Our target is the SsrA-binding protein from Chloroflexota.

Target sequence: MESKILASNKSAKRDFEILKYFEAGLSLLGPEVKSIRQGNISIRESYARIVNNEVFLFNCHIAITGKHQFNDIESKRSKKLLLNKKEITFLKKETQSKNLTLVPIKIYSKKHILKIEIGLARGKKKYEKRKVIIERERARESMRALKNNK

Starting minibinder: DDDDDDDAQVRFQRGGLKNALKMAEKEAKAIKADKAKKGMAKWFLINLAAVTQLAEELPKVASPDERKAIEKLKKLASSKDMQRKIQANLAQQ

In silico complex, binder last:
Amino acid sequence: MESKILASNKSAKRDFEILKYFEAGLSLLGPEVKSIRQGNISIRESYARIVNNEVFLFNCHIAITGKHQFNDIESKRSKKLLLNKKEITFLKKETQSKNLTLVPIKIYSKKHILKIEIGLARGKKKYEKRKVIIERERARESMRALKNNK
Amino acid sequence: DDDDDDDAQVRFQRGGLKNALKMAEKEAKAIKADKAKKGMAKWFLINLAAVTQLAEELPKVASPDERKAIEKLKKLASSKDMQRKIQANLAQQ
């Protein structure tokens, strides 16, 4: 059964160089799981950090609708991510010693289980962003030429 | 020029710091007033640790007012009365 993407952080690869990817589980409340499956989740400005040898996702917005609505603060509650100890130890070392950050990439359903992909990432410099923009413009010019070709 | 690299990482995490700090402030109020829900003290400590780490690692991520708020919460969390309430909340099943 294919995985189904429920949310993605499309700006992550524009703003960061992703050095390594990790798949994690999420410790969620029942209403949160239902809302995520309905697509009511944003990871756009979320981030992950290691606190007390556990990994937490911060600033992830999950909207709960209905009679028990979450207020704005409750909708952005920190969530525990589930990784093995080797992964946590590695991420702790890399983020502390190399000025790297953990960037959420996507949330998806895999075999009916919600998962999140996080990237160990370094911020891009201005010239790297400019290079990506130039490459996209050259691709658009090639696409335009193909359309005009009879 | 070095500011461009710091600015990208700072911009990415600034919204998250603001929210985590607001969460920690709300949680602290509830704990101090004996209105904390089950598990709230755990999340308070996690949120406070996260904003403390961010402000230390990325000096530009937090405004001076936010840094004062973080220090105020750290002092509050260290007080005997607050520690007693935190431990009571952590001990709930």

Every structure and binding effect we discuss comes from computation, and none has been measured.

## Mutant 1: Asp5→Gly

We compare each mutant with the template, the best design so far, which for now is the starting binder. Asp5→Gly removes an acidic side chain from the binder's first helix. The template has no reliable placement on the target, so we cannot say what Asp5 touches.

After this mutation, the binder is predicted to bind as before. Its placement is still uncertain, and we keep the template.

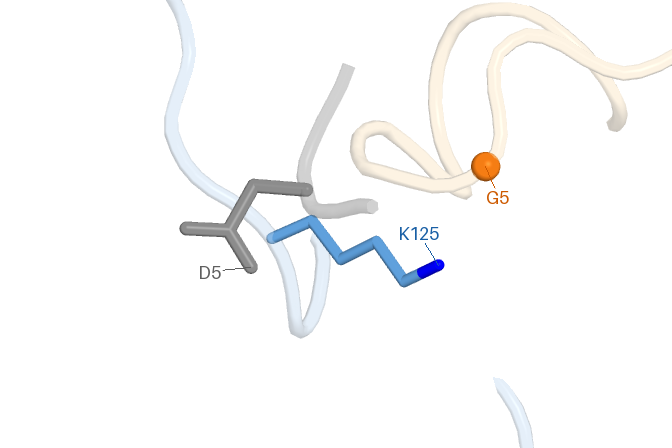
Asp5→Gly near target Lys125, with the old binder overlaid on the new pose; close-ups show old side chains gray, new ones orange and target residues blue. Throughout, dashed lines are the polar contacts of just the one model drawn; only those that persist from model to model count as bonds in the text.

## Mutant 2: Gln53→Lys

Gln53→Lys puts a positive charge in the binder's third helix, replacing a neutral amide whose partners we cannot assign.

In the predictions, this appears to compromise binding. The mutant also lacks a trustworthy pose, so contacts offer no explanation, and we set it aside.

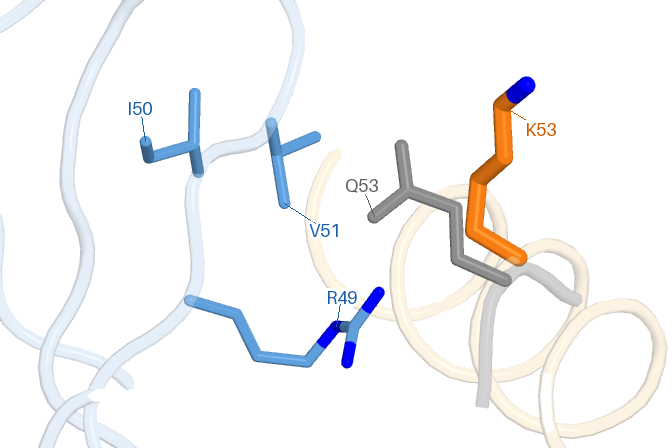
Gln53→Lys with target Arg49, Ile50 and Val51.

## Mutant 3: Gln53→Asp

Gln53→Asp gives the same glutamine, still without known partners, a negative charge instead.

Computationally, this binder compares unfavorably with the template, which stays. With both charges faring worse, the position may prefer a neutral side chain, though we have no dependable pose to show why.

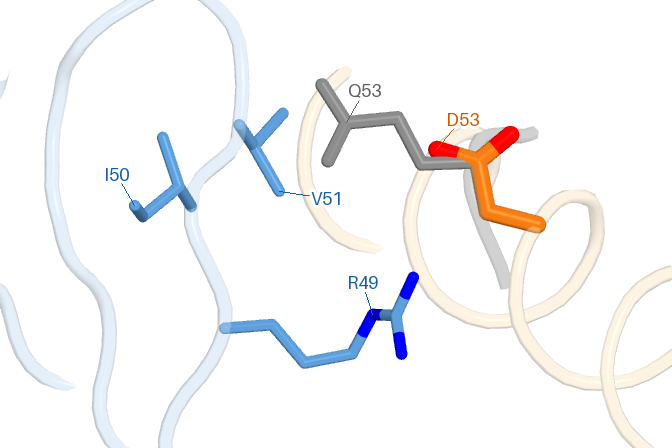
Gln53→Asp with target Arg49, Ile50 and Val51.

## Mutant 4: Trp43→Asp + Glu57→Gln

Trp43→Asp + Glu57→Gln trades a bulky aromatic for a small acid and neutralizes a glutamate, both in the third helix. Neither original residue has contacts we can trust.

Next to the template, this mutant is predicted to bind far better, and it becomes our template. Now we can read an interface. Binder Asp43 rests against target Arg77 and hydrogen-bonds to the backbone and side chain of Ser78, while binder Gln57 hydrogen-bonds to target Arg49. An acid plausibly suits that basic, polar loop, but we cannot divide the credit between the mutations.

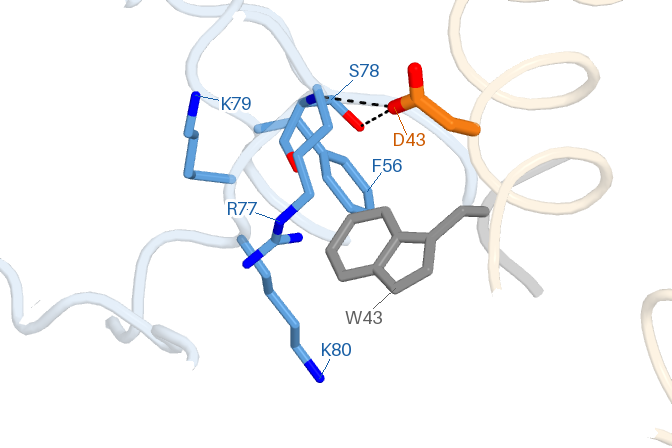
Trp43→Asp with target Phe56, Arg77, Ser78, Lys79 and Lys80.

## Mutant 5: Phe12→Tyr

Phe12→Tyr adds a hydroxyl to a ring in the binder's second helix, which lies against the target's Phe16 and Tyr47.

Put simply, the model has this binder sticking much more tightly, and we carry Tyr12 forward. It keeps the old packing, extends it to target Thr101, Leu102 and Val103, and hydrogen-bonds to the backbone of Ala48 and Leu102. The hydroxyl probably anchors the ring by satisfying backbone groups on these strands, something phenylalanine's ring cannot do.

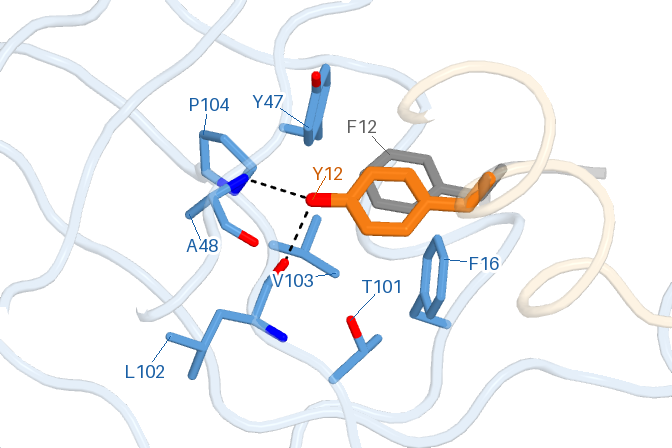
Phe12→Tyr with target Phe16, Tyr47, Ala48 and Thr101 through Pro104.

## Mutant 6: Ala8→Asn

Ala8→Asn enlarges a small residue in the second helix that touches target Asp15.

As for the predicted consequences, binding holds, and the template stays. Asn8 packs against target Asp15 and Lys124 and hydrogen-bonds to their backbones, but binder Gln9 loses a hydrogen bond to target Asn99. The gains and the loss may cancel.

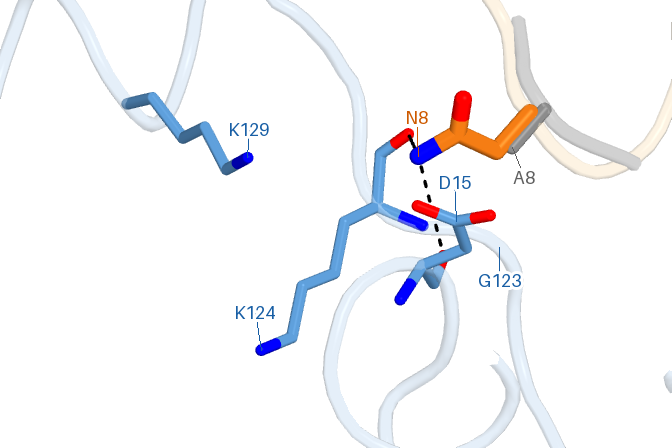
Ala8→Asn with target Asp15, Gly123, Lys124 and Lys129.

## Mutant 7: Gly16→Phe

Gly16→Phe places a ring one helical turn beyond binder Tyr12. The glycine offers only a backbone hydrogen bond to target Tyr47.

After this mutation, the binder is predicted to bind more tightly, giving us a new template. Binder Phe16 nestles against target Tyr47, Arg49 and Phe58, and binder Gln13 gains hydrogen bonds to target Arg49 and Thr101, although binder Gln9 and Tyr12 give up some packing. The likely benefit is filling space that glycine leaves empty; replacing glycine may also steady the helix.

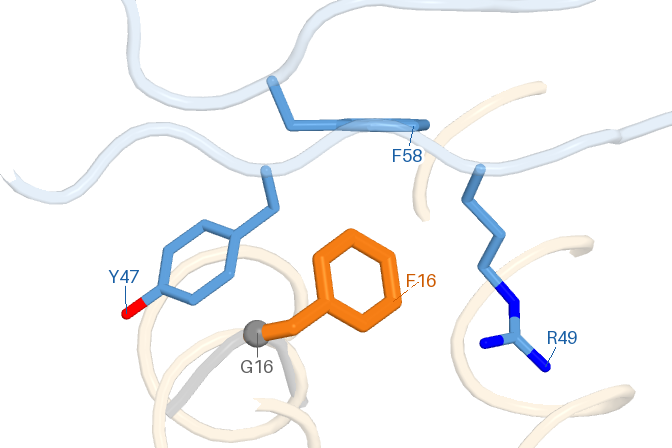
Gly16→Phe with target Tyr47, Arg49 and Phe58.

## Mutant 8: Ala20→Ser

Ala20→Ser adds a hydroxyl farther along the second helix, where alanine makes no lasting contact with the target.

By the calculations, this appears to be neutral. Ser20 only grazes target Phe58, and binder Gly15 loses its backbone hydrogen bond to target Tyr47. The hydroxyl seems to find no useful partner, and we keep alanine.

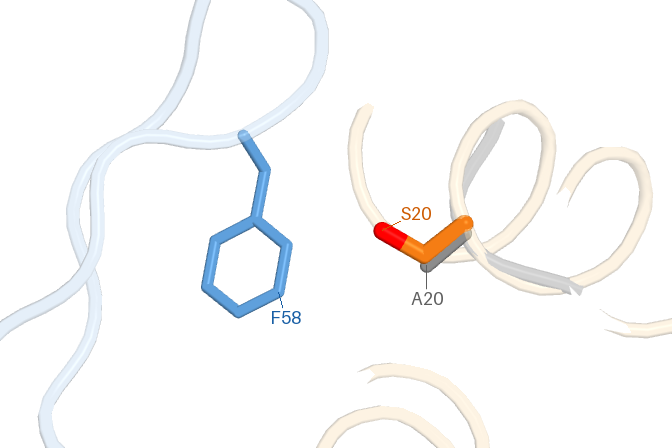
Ala20→Ser with target Phe58.

## Mutant 9: Phe16→Gln + Lys26→Gln

Phe16→Gln + Lys26→Gln changes the second helix in two places. Binder Phe16 sits against target Tyr47, Arg49 and Phe58, while binder Lys26 forms a salt bridge with target Asp72 and touches Ile73.

Computationally, this mutant binds comparably to the template, which we retain. Gln16 still packs against target Tyr47 and Arg49 and hydrogen-bonds to both, and binder Asn19 gains a hydrogen bond to Tyr47. Gln26 keeps only the Ile73 contact, and binder Ala8 and Tyr12 lose some of theirs. The new polar contacts may offset these losses.

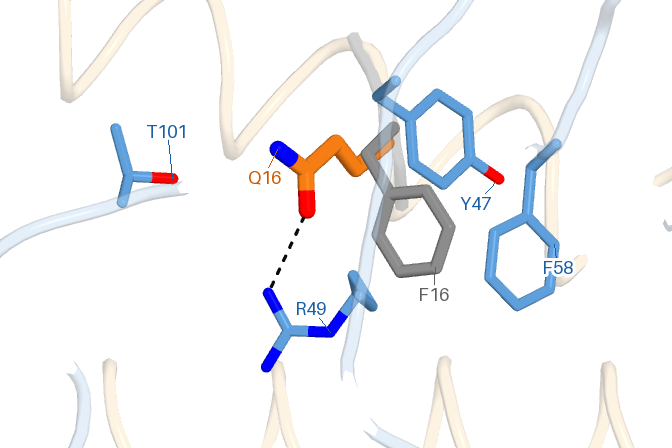
Phe16→Gln with target Tyr47, Arg49, Phe58 and Thr101.

## Mutant 10: Phe16→Trp

Phe16→Trp enlarges the binder ring that contacts target Tyr47, Arg49 and Phe58.

Next to the template, this mutant is expected to bind worse, so it is dropped. The binder adopts a different pose, with Trp16 against target Lys80 and Leu82. We can infer that the original site has room for phenylalanine or glutamine but perhaps not for a double ring.

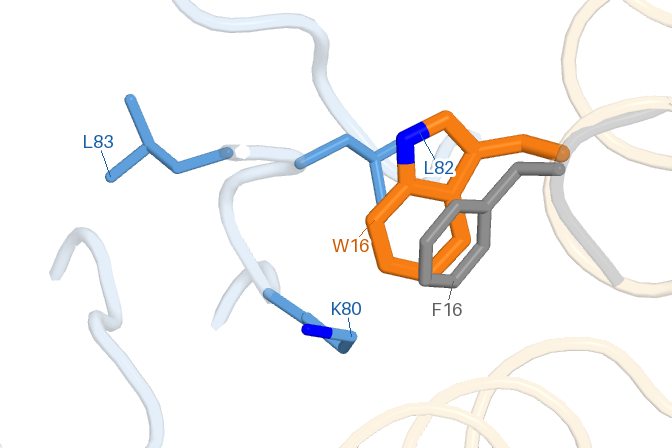
Phe16→Trp with target Lys80, Leu82 and Leu83, the old binder overlaid on the new pose.

## Mutant 11: Lys60→Glu

Lys60→Glu reverses a charge in a binder loop, where the lysine has no persistent target partner.

Put simply, the binder is predicted to stick just as before. Glu60 finds no partner either, which probably explains the indifference, and the template stands.

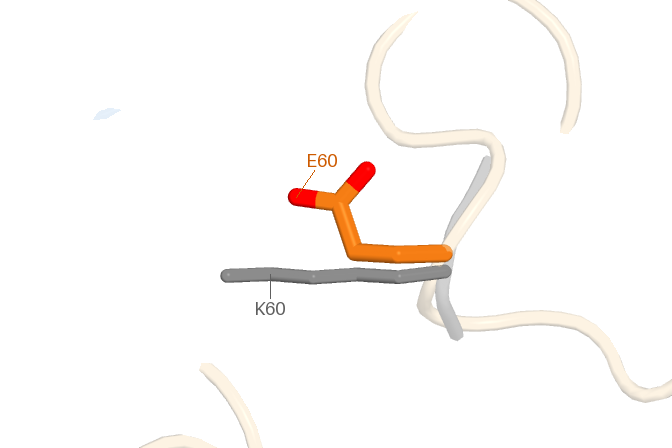
Lys60→Glu, with no target residue near enough to draw.

## Mutant 12: Phe16→Gln + Lys74→Arg

Phe16→Gln + Lys74→Arg replaces the binder ring lying on target Tyr47, Arg49 and Phe58, along with a fourth-helix lysine that has no steady contact.

The computed consequence is that binding holds, and we adopt neither mutation. Arg74 stays out of the interface, while Gln16 again packs and hydrogen-bonds with target Tyr47 and Arg49. Binder Asn19 gains a bond to Tyr47, as binder Ala8, Tyr12 and Gln13 lose contacts. Glutamine looks like an even trade for the ring.

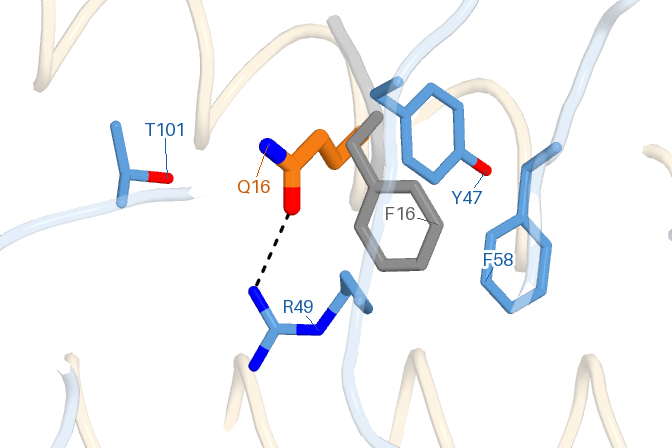
Phe16→Gln with target Tyr47, Arg49, Phe58 and Thr101.

## Mutant 13: Lys26→Gln

Lys26→Gln now comes alone, removing the binder charge that pairs with target Asp72 from a side chain that also touches Ile73.

After this mutation, the binder is expected to bind as before, and the template is unchanged. Gln26 keeps the Ile73 packing without the salt bridge. That bridge apparently contributes little, as is common for charge pairs exposed to water.

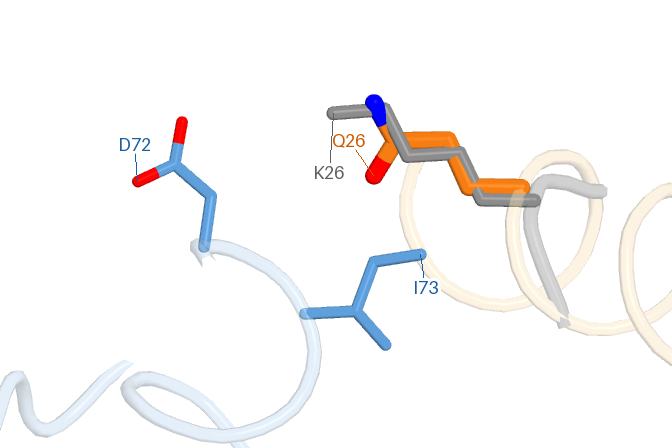
Lys26→Gln with target Asp72 and Ile73.

## Mutant 14: Gln9→Lys + Tyr12→Phe

Gln9→Lys + Tyr12→Phe alters neighbors on the second helix. Binder Gln9 touches target Thr101 and hydrogen-bonds to the backbone of Asn99 and Gly123. Binder Tyr12 packs against target Phe16, Tyr47 and Val103 and bonds to the backbone of Ala48 and Leu102.

In the predictions, the pair appears to compromise binding, so we leave it behind. Lys9 merely rests against target Asn99, and Phe12 keeps the packing alone. The hydrogen bonds from both positions are gone, as is binder Asn19's bond to target Asn59. Losing the hydroxyl probably matters, given mutant 5, but we cannot isolate Lys9's share.

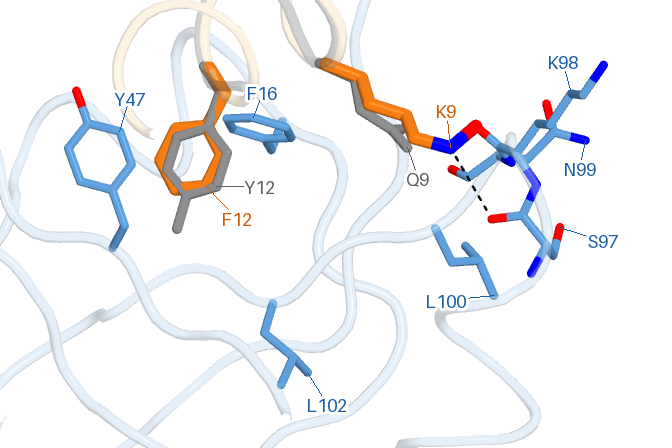
Gln9→Lys + Tyr12→Phe with target Phe16, Tyr47, Ser97 through Leu100, and Leu102.

## Mutant 15: Asp4→Glu

Asp4→Glu lengthens an acidic side chain in the binder's first helix that has no stable contact with the target.

Computationally, this binder is on a par with the template, which remains. Glu4 has no stable contact either, so the extra reach seems to buy nothing.

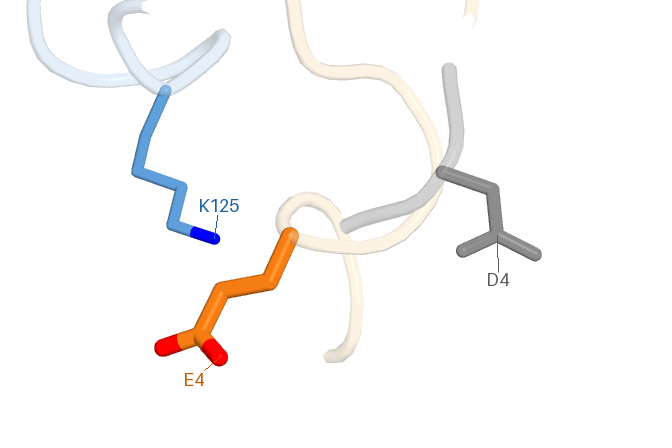
Asp4→Glu near target Lys125, with the old binder overlaid on the new pose.

## Mutant 16: Met40→Gln

Met40→Gln makes a third-helix residue polar where it leans on target Ile73.

Next to the template, this mutant is predicted to bind equally well, and we keep methionine. Gln40 preserves the Ile73 contact, and binder Lys37 gains a salt bridge with target Glu74. A side chain of similar length seems sufficient here.

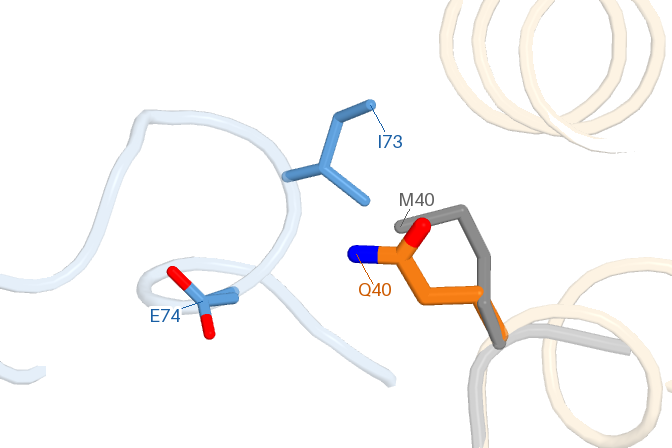
Met40→Gln with target Ile73 and Glu74.

## Mutant 17: Gly15→Phe + Phe16→Gln

Gly15→Phe + Phe16→Gln effectively shifts the binder's ring back one position. Gly15 makes a backbone hydrogen bond to target Tyr47, and binder Phe16 contacts target Tyr47, Arg49 and Phe58.

Put simply, we expect this binder to stick as before, so the template stays. Phe15 lies against target Glu45 and Tyr47, Gln16 engages Tyr47 and Arg49, and binder Asn19 bonds to Tyr47. However, binder Tyr12 loses its bond to target Ala48, and binder Gln13 loses those to Arg49 and Thr101. The added packing may simply balance these losses.

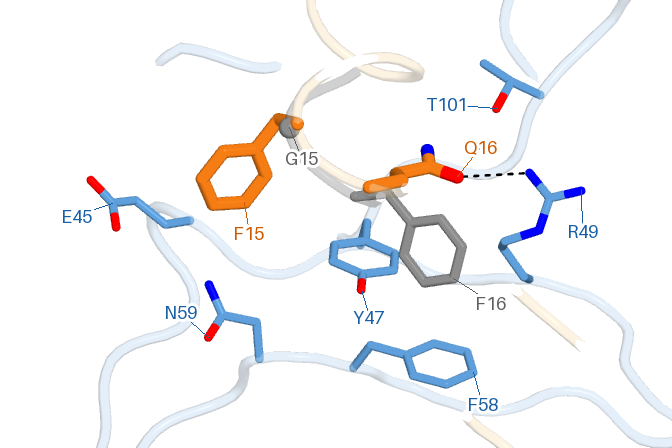
Gly15→Phe + Phe16→Gln with target Glu45, Tyr47, Arg49, Phe58, Asn59 and Thr101.

## Mutant 18: Leu54→Asp

Leu54→Asp puts an acid in the third helix, where leucine packs against target Arg49.

As for the modelled effect, binding holds, and we retain leucine. Asp54 forms a salt bridge with Arg49, and binder Tyr12 regains contact with target Leu102. But binder Gln13 loses its bonds to target Arg49 and Thr101, and binder Ala50 leaves target Phe58. The salt bridge seems to replace existing interactions without adding to them.

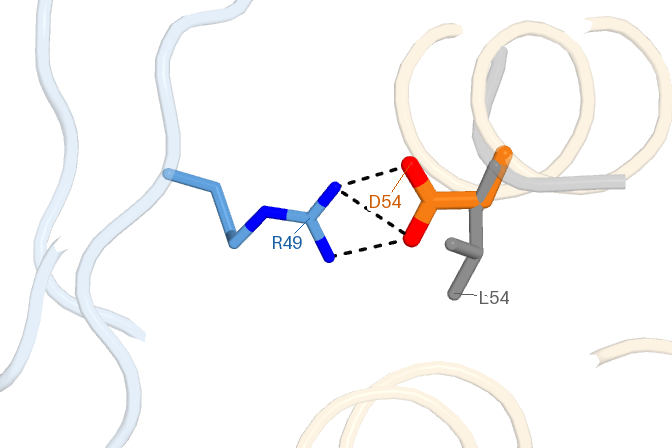
Leu54→Asp with target Arg49.

## What this target wants

Our best design is mutant 7, carrying Phe12→Tyr + Gly16→Phe + Trp43→Asp + Glu57→Gln. It is predicted to bind far better than the starting binder, with a confidently modelled interface.

Final sequence: DDDDDDDAQVRYQRGFLKNALKMAEKEAKAIKADKAKKGMAKDFLINLAAVTQLAEQLPKVASPDERKAIEKLKKLASSKDMQRKIQANLAQQ

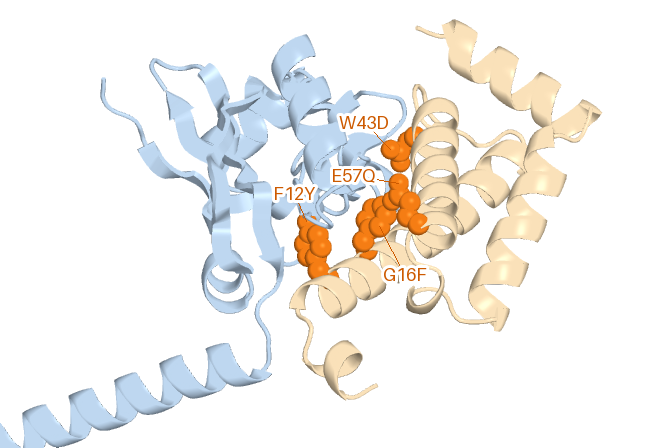
The final complex, with the target pale blue, the binder pale orange and side chains that differ from the start as orange spheres.

The predictions favor a binder whose second and third helices cover the target strands bearing Tyr47, Arg49 and Phe58. At binder position 12 they favor tyrosine, with a ring for packing and a hydroxyl for the backbone of target Ala48 and Leu102. Position 16 wants a moderately sized side chain: phenylalanine, or apparently glutamine, which we see only alongside other mutations. On the third helix, the favored pair is Asp43, at the target's Arg77–Ser78 loop, and Gln57, at target Arg49. Neutral binder amides at 9, 13, 19 and 53 supply further hydrogen bonds.

Binder positions 26 and 40, beside target Ile73, tolerate glutamine, and extra salt bridges bring no clear predicted gain. The predictions argue against glycine or tryptophan at 16, against giving up the backbone-binding groups at 9 and 12 together, and, on evidence from the poorly placed starting binder alone, against either charge at 53.